# Fitting a minibinder to a Thoeris anti-defense 2-like protein

A leucine on one of the target's helices sits in the middle of this binding site, where hydrophobic side chains from separate binder helices converge. The target is a Thoeris anti-defense 2-like domain-containing protein, and its partner is a 78-residue minibinder.

Target sequence: MKFEQALKAMKNGEKVKLPSWGGYWYWDSDKETVMIQCRPQDSDNGELLDIRETQRVEYTLLNVASDEWEIADEKNCPVLGGIATFSFGEAIKYMKRGMKVKRKGWNGKSQYIQLATGISYKAASGEVVNCEHEAIGNMAVAFVGTSGVQMGWLASQADMLADDWVFVD

Starting binder sequence: QKPIDEKKLAKAASPYSKENVQLGKQLYEILGIETFGNHLTKFEAHPAEHLPEKERKKLIERIKSLREIYNIIKKLLQ

Here is the predicted structure of the unmutated complex.
Amino acid sequence: MKFEQALKAMKNGEKVKLPSWGGYWYWDSDKETVMIQCRPQDSDNGELLDIRETQRVEYTLLNVASDEWEIADEKNCPVLGGIATFSFGEAIKYMKRGMKVKRKGWNGKSQYIQLATGISYKAASGEVVNCEHEAIGNMAVAFVGTSGVQMGWLASQADMLADDWVFVD
Amino acid sequence: QKPIDEKKLAKAASPYSKENVQLGKQLYEILGIETFGNHLTKFEAHPAEHLPEKERKKLIERIKSLREIYNIIKKLLQ
């Protein structure tokens, strides 16, 4: 749905989210604004933010312009579903929804994997090859780490058999 | 937020898409006029450099329209 419908739903007491989110937005009738329930990194409740006080203002404009808004419930929203840890098979399903995932034991400095689609690159010649150059298999699992991004992350046997996968952000 | 005269907004914003006018109204409603302006200013200084080029260009064109709609809303509130 477009944000107009999402805002109406929030004013009627619903929670809304974009597909890749672990958390949700809701309307606070006392403050007369949108509150942001973030997914907790290390706590049960997560961070609660006022949309007017966020430091990441560019994401606010991107989010409001989206047409992919949905009603948040226990099935589609990790915060509402109380999802703590999951298998690698579930991690792949969540990445296909646009979510970021990591092993619980990975460095807490924002190391994670996500599904990259529409990949563009700069060749060694300096030529930019854009994602509009469609081909079968223009997707990769990307590892985002402290030293940069590795396009084409290689899952170990331990990673594939693990049940300690968690959401990031 | 103070109510906007919908008829005056529709008339003054007639050059702009119905979708962008609605987004401007919703941004005003949730942020207020001061914070809406601050968000536009911050984006204009650092336009979504993390987005793919096509998506970034589309967003920049939308932000240009939202700036003009913001100016109209601000004038109507005076």

All structures and binding outcomes here are computer predictions, not measurements.

That leucine is target L61, met in the starting design by binder L27, F43 and I63. Binder helix 2 also runs past target F3, L7 and K11, helix 3 covers target R52 and V57, and helix 4 reaches target L62 and A65. Each mutant is compared with its parent, the best design up to that point.

## The loop beside target L62

Is predicted binding gained or reduced with binder mutation L51->V?

Result: Neither; it is essentially unchanged, and the starting design remains the parent. Binder L51, in the loop before helix 4, rests against target L62. The shorter valine makes no lasting contact with the target, which suggests that this particular touch contributes little.

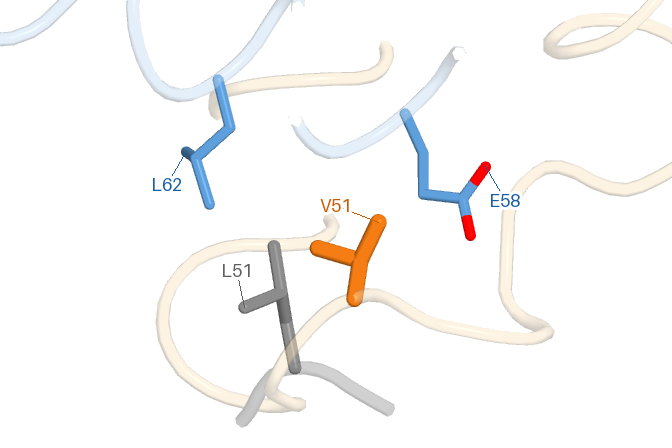
Binder L51->V beside target E58 and L62, with the old side chain in gray, the new one in orange and target residues in blue. Only one of the repeated predictions is pictured each time, with dashes for its possible hydrogen bonds; the text follows the consensus of the predictions, so the two can differ.

## Helix 2 along the target's first helix

Is the E29->Y mutant predicted to bind more strongly or more weakly?

Result: More weakly, so E29 stays. This helix 2 glutamate forms a salt bridge with target K11, whereas tyrosine only grazes target E32. The likely cost is the lost charge pair, which a neutral aromatic ring cannot supply.

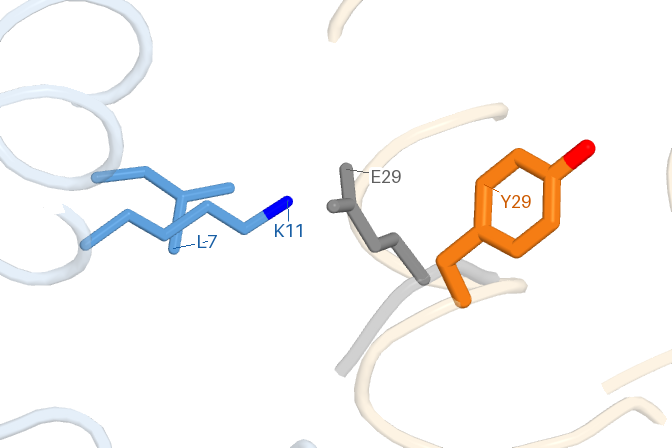
Binder E29->Y with target L7 and K11.

Does Q26->D weaken predicted binding?

Result: No, it strengthens it, and this mutant becomes the parent. Binder Q26, on helix 2, lies against target F3, E4 and L7. Aspartate keeps F3 and L7 but leaves E4, and binder E29 now nestles against its salt-bridge partner, target K11. A shorter polar side chain may let this stretch of helix sit more snugly.

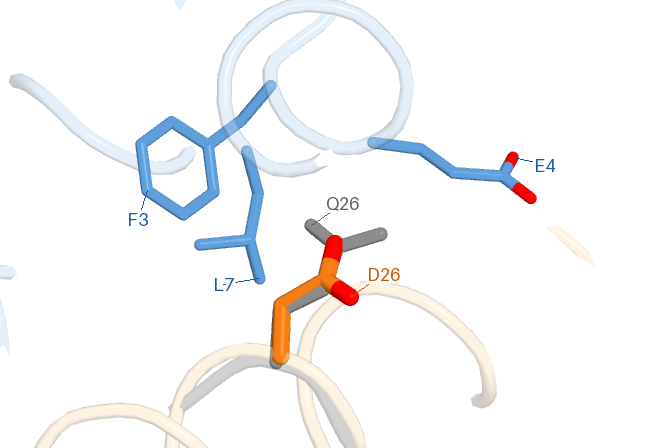
Binder Q26->D with target F3, E4 and L7.

## Helix 4 and the central hydrophobic patch

Is binding expected to be gained or reduced with K58->D?

Result: Neither; the prediction is about the same, and the parent is kept. Binder position 58, on helix 4, has no persistent target contact as either lysine or aspartate, which probably explains why reversing its charge matters so little.

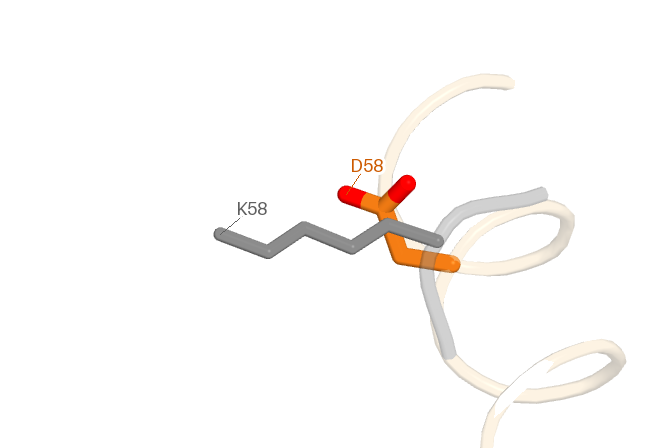
Binder K58->D, with no target residue near enough to be drawn.

Which word fits the modelled binding of the mutant carrying D26->V and F43->E: stronger or weaker?

Result: Weaker, by a wide margin, and neither mutation is kept. In the parent, binder D26 touches target F3 and L7, while F43 on binder helix 3 lies against target E58 and L61. The mutant has no reliably predicted pose, so its contacts are unknown. Placing a carboxylate beside a leucine and another glutamate is plausibly costly, but its effect cannot be separated from that of the valine.

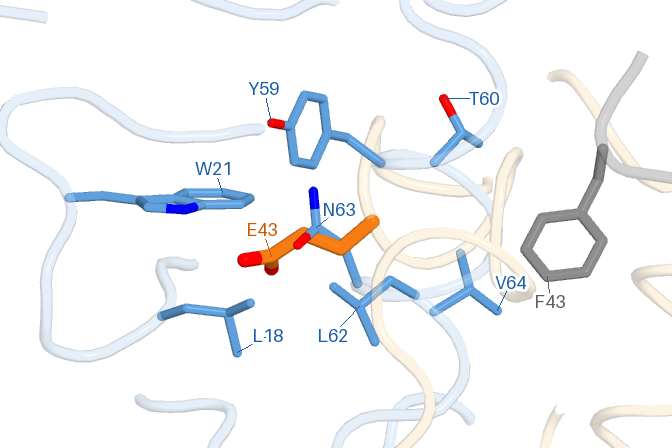
Binder F43->E, laid onto the parent's pose, with target L18, W21, Y59, T60, L62, N63 and V64.

## Helix 2 from end to end

Does L31->V weaken binding in the model?

Result: Yes, it does, so L31 stays. At the end of binder helix 2, either residue contacts target I51 and R52. With valine, however, binder T35 comes away from target R52 and binder E29 loses its close packing with target K11. A new hydrogen bond from binder R62 to the backbone of target A65 does not make up the difference. Valine is shorter and less comfortable in a helix, so it may unsettle its neighbours.

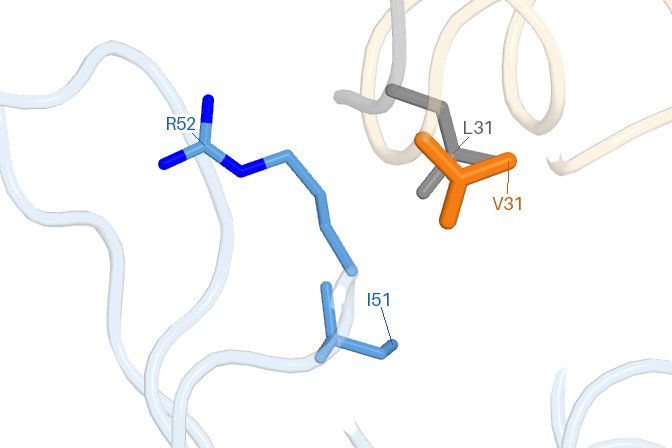
Binder L31->V with target I51 and R52.

Is computed binding gained or reduced when Q22->S, E29->M and I30->M are combined?

Result: Reduced, and the parent stands. Binder S22 only brushes target E4, where glutamine rests against it. M29 gives up target L7 and the K11 salt bridge for a glancing contact with target E32. M30 keeps target F3, V34 and the backbone hydrogen bond to T33, but loses L7.

Elsewhere, binder L23 leaves target A65 and binder D26 leaves target F3, although binder H39 gains a hydrogen bond to target T60. The missing salt bridge echoes E29->Y, but any of the three mutations could contribute.

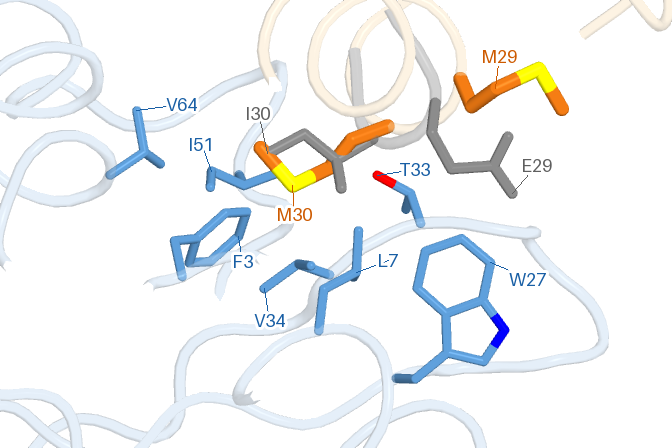
Binder I30->M and E29->M with target F3, L7, W27, T33, V34, I51 and V64.

Is the E19->K mutant's predicted binding stronger or weaker?

Result: Neither; it is about equal, and the parent is unchanged. Binder E19, early in helix 2, forms a salt bridge with target K2. Lysine pairs with target D67 instead and hydrogen bonds to the backbone of target A65. This edge offers a partner for either charge, so the exchange may simply balance out.

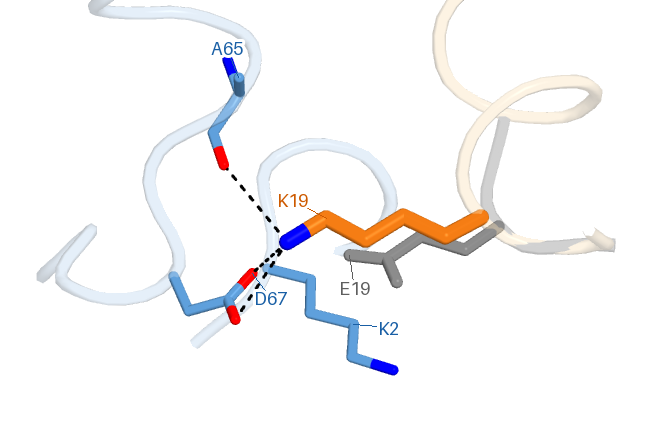
Binder E19->K with target K2, A65 and D67.

Is D26->A expected to weaken binding?

Result: Yes, it is, and D26 is retained. Alanine still touches target F3 but misses L7, and binder E29 loses the packing against target K11 that arrives with aspartate. Since aspartate outperforms both glutamine and alanine, shortness alone seems insufficient; its shape or charge probably matters too.

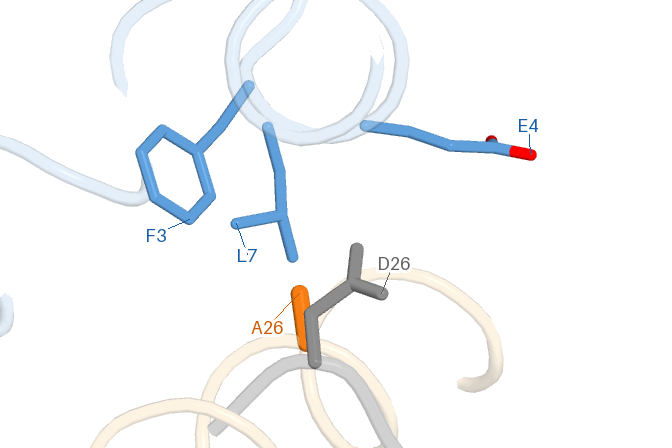
Binder D26->A with target F3, E4 and L7.

## Around target L61 and R52

Is predicted binding gained or reduced with L23->M and T35->Y together?

Result: Gained, and both mutations pass into the new parent. On binder helix 2, M23 keeps leucine's contacts with target V64 and A65 and also reaches L61. On helix 3, Y35 lies against target R52, as threonine does. Binder H39 picks up R52 as well, and binder Q1 gains a backbone hydrogen bond to target E32, while binder D26 loses target L7.

A flexible methionine may fill the hydrophobic patch more fully, and an aromatic ring offers arginine a broad face. Neither mutation is tested alone, so the credit belongs to the pair.

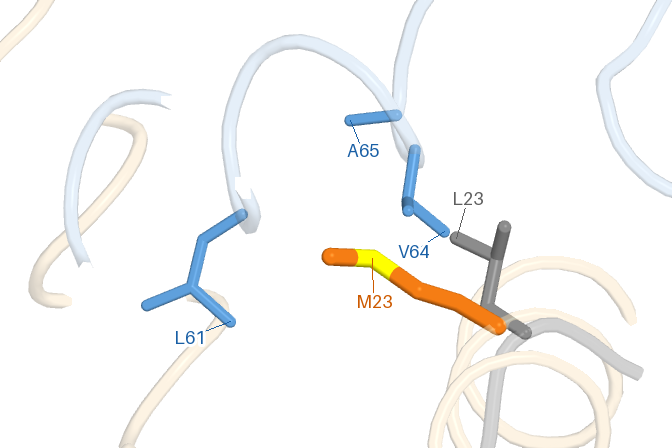
Binder L23->M with target L61, V64 and A65.

## The loop and helix 4 against target E58 to L62

With E19->K, A48->G and K58->D together, is modelled binding stronger or weaker?

Result: Stronger, and this triple mutant becomes the parent. Here binder positions 19 and 58 have no lasting target contact before or after mutation. In the loop, binder A48 rests on target E58, which glycine hardly reaches. Binder H50 loses its packing with target E58 and its hydrogen bonds to E58 and Y59. Meanwhile, on helix 4, binder E55 gains target L62 and binder L59 gains target L61.

Glycine may let the loop rearrange so that helix 4 settles closer. The two charge reversals are each neutral in an earlier parent, but A48->G is never isolated, so this explanation remains tentative.

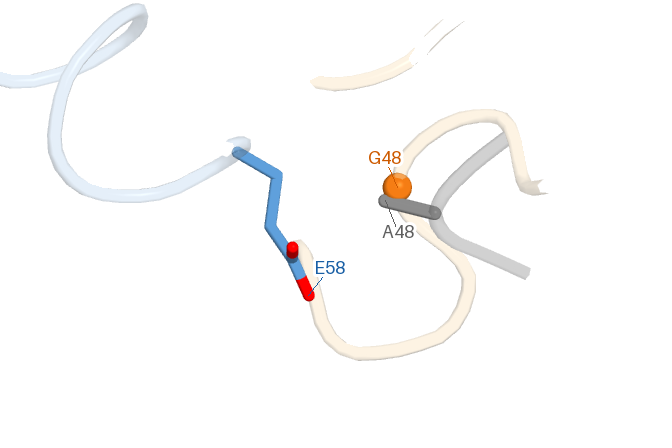
Binder A48->G with target E58.

Do D26->E and L51->K weaken predicted binding?

Result: Yes, severely, and the parent is kept. In that parent, binder D26 touches target F3, and binder L51 now lies against target E58 and Y59. The mutant cannot be placed on the target with confidence. Glutamate may be too long for position 26, or lysine may be a poor substitute for leucine's nonpolar surface; the pair does not distinguish these possibilities.

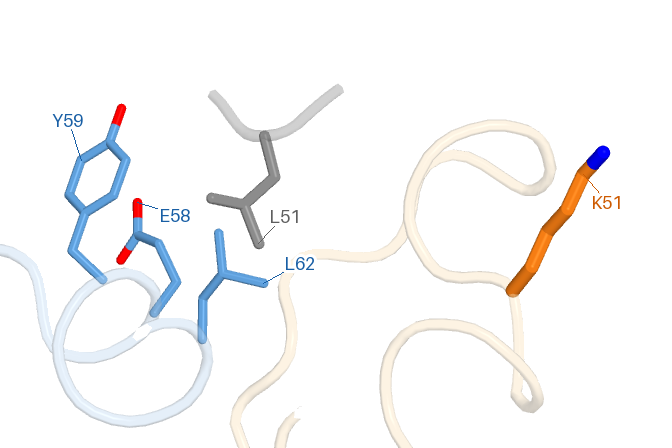
Binder L51->K, laid onto the parent's pose, with target E58, Y59 and L62.

Is computed binding gained or reduced with L51->R and E55->L?

Result: Greatly reduced, so neither is carried forward. The mutations replace the binder side chains that meet target E58 and Y59 (L51) and target L62 (E55), and no dependable pose emerges. Both mutants with a positive charge at binder position 51 fare badly despite the nearby target glutamate, while valine is tolerated in the starting design. That hints at a nonpolar preference, though each charged mutant carries a second mutation.

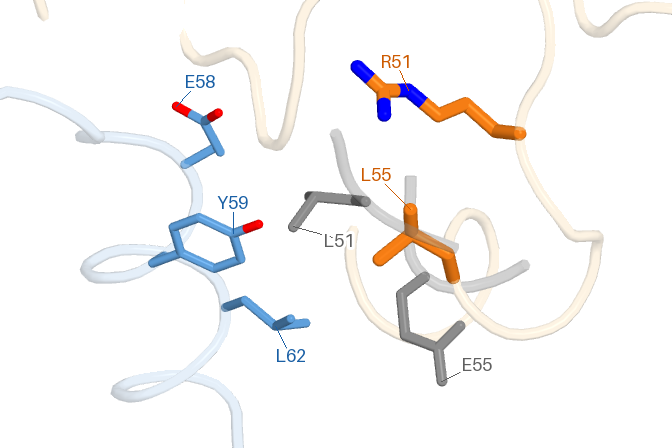
Binder L51->R and E55->L, laid onto the parent's pose, with target E58, Y59 and L62.

Should the mutant with Q1->N, Q22->N and L59->V be expected to bind more strongly or more weakly?

Result: Far more weakly in the model, and the parent stays. Binder N1 preserves the backbone hydrogen bond to target E32, but N22 only skims target E4. On helix 4, binder L59 contacts target L61 and L62, whereas valine scarcely reaches L62. The binder shifts position, and its E55 also loses target L62. Thinner hydrophobic packing is a plausible cause, but all three side chains are shortened at once.

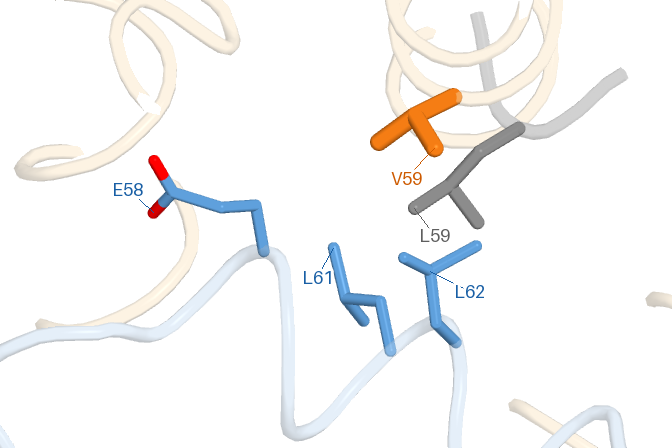
Binder L59->V with target E58, L61 and L62.

## Helix 3 over target V57

Does K42->M weaken predicted binding?

Result: No, it looks unaffected, and the parent keeps K42. This helix 3 lysine leans on target V57, and methionine does likewise. The contact probably uses the carbon chain of lysine rather than its charge.

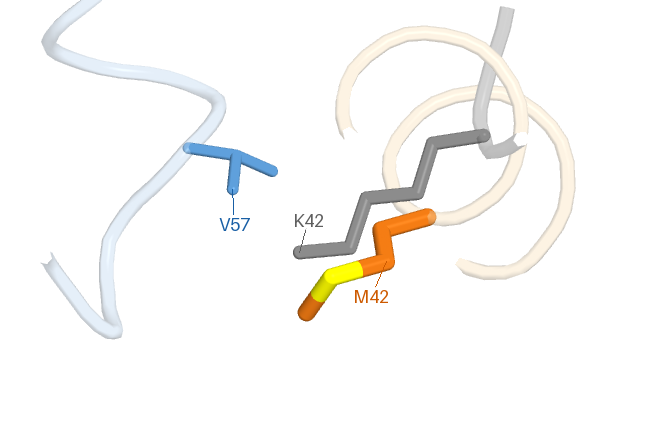
Binder K42->M with target V57.

Is modelled binding gained or reduced with K42->E?

Result: Neither; it is about the same, and K42 again stays. Glutamate also rests against target V57. Positive, neutral and negative side chains perform alike here, consistent with a contact that needs only a short run of carbon atoms.

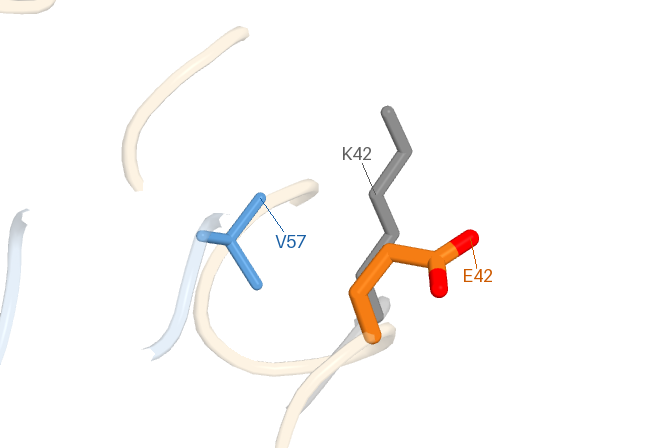
Binder K42->E with target V57.

## What the target asks of a binder

The best design overall is the parent formed by adding E19->K, A48->G and K58->D to Q26->D, L23->M and T35->Y. It is predicted to bind far better than the starting design, and its interface is modelled with confidence.

Final binder sequence: QKPIDEKKLAKAASPYSKKNVQMGKDLYEILGIEYFGNHLTKFEAHPGEHLPEKERKDLIERIKSLREIYNIIKKLLQ

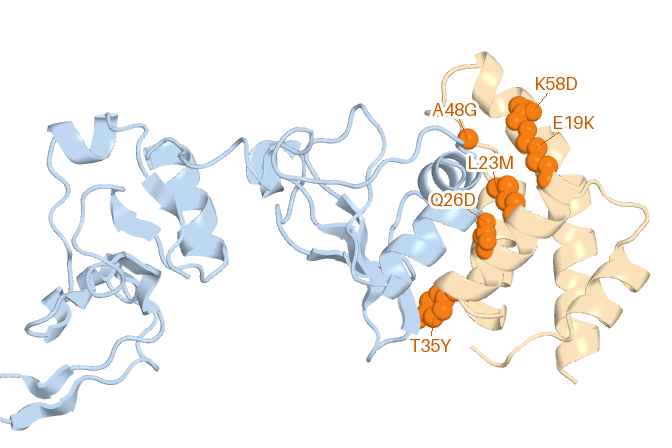
The whole final complex, with the target in pale blue, the binder in pale orange and side chains that differ from the start as orange spheres.

The predictions favor a hydrophobic cluster around target L61, supplied by binder M23, L27, F43 and L59. Beside it, binder I30 covers target F3, L7 and V34 and makes a backbone hydrogen bond to T33, while binder L31 and Y35 meet target R52. Leucine is preferred to valine at position 31, and M23 and Y35 are supported as a pair.

Along the target's first helix, the favored binder residues are aspartate at 26 and a glutamate at 29 that pairs with target K11. In the binder's loop, the best design has glycine at 48 and a nonpolar side chain at 51. Binder positions 19, 42 and 58 accept either charge when mutated singly.

The predictions argue against removing the salt bridge to target K11, trimming binder D26 to alanine or shortening L31. With less certainty, because the evidence comes from combined mutations, they also disfavor a negative charge at binder position 43, a positive charge at 51 and a smaller side chain at 59.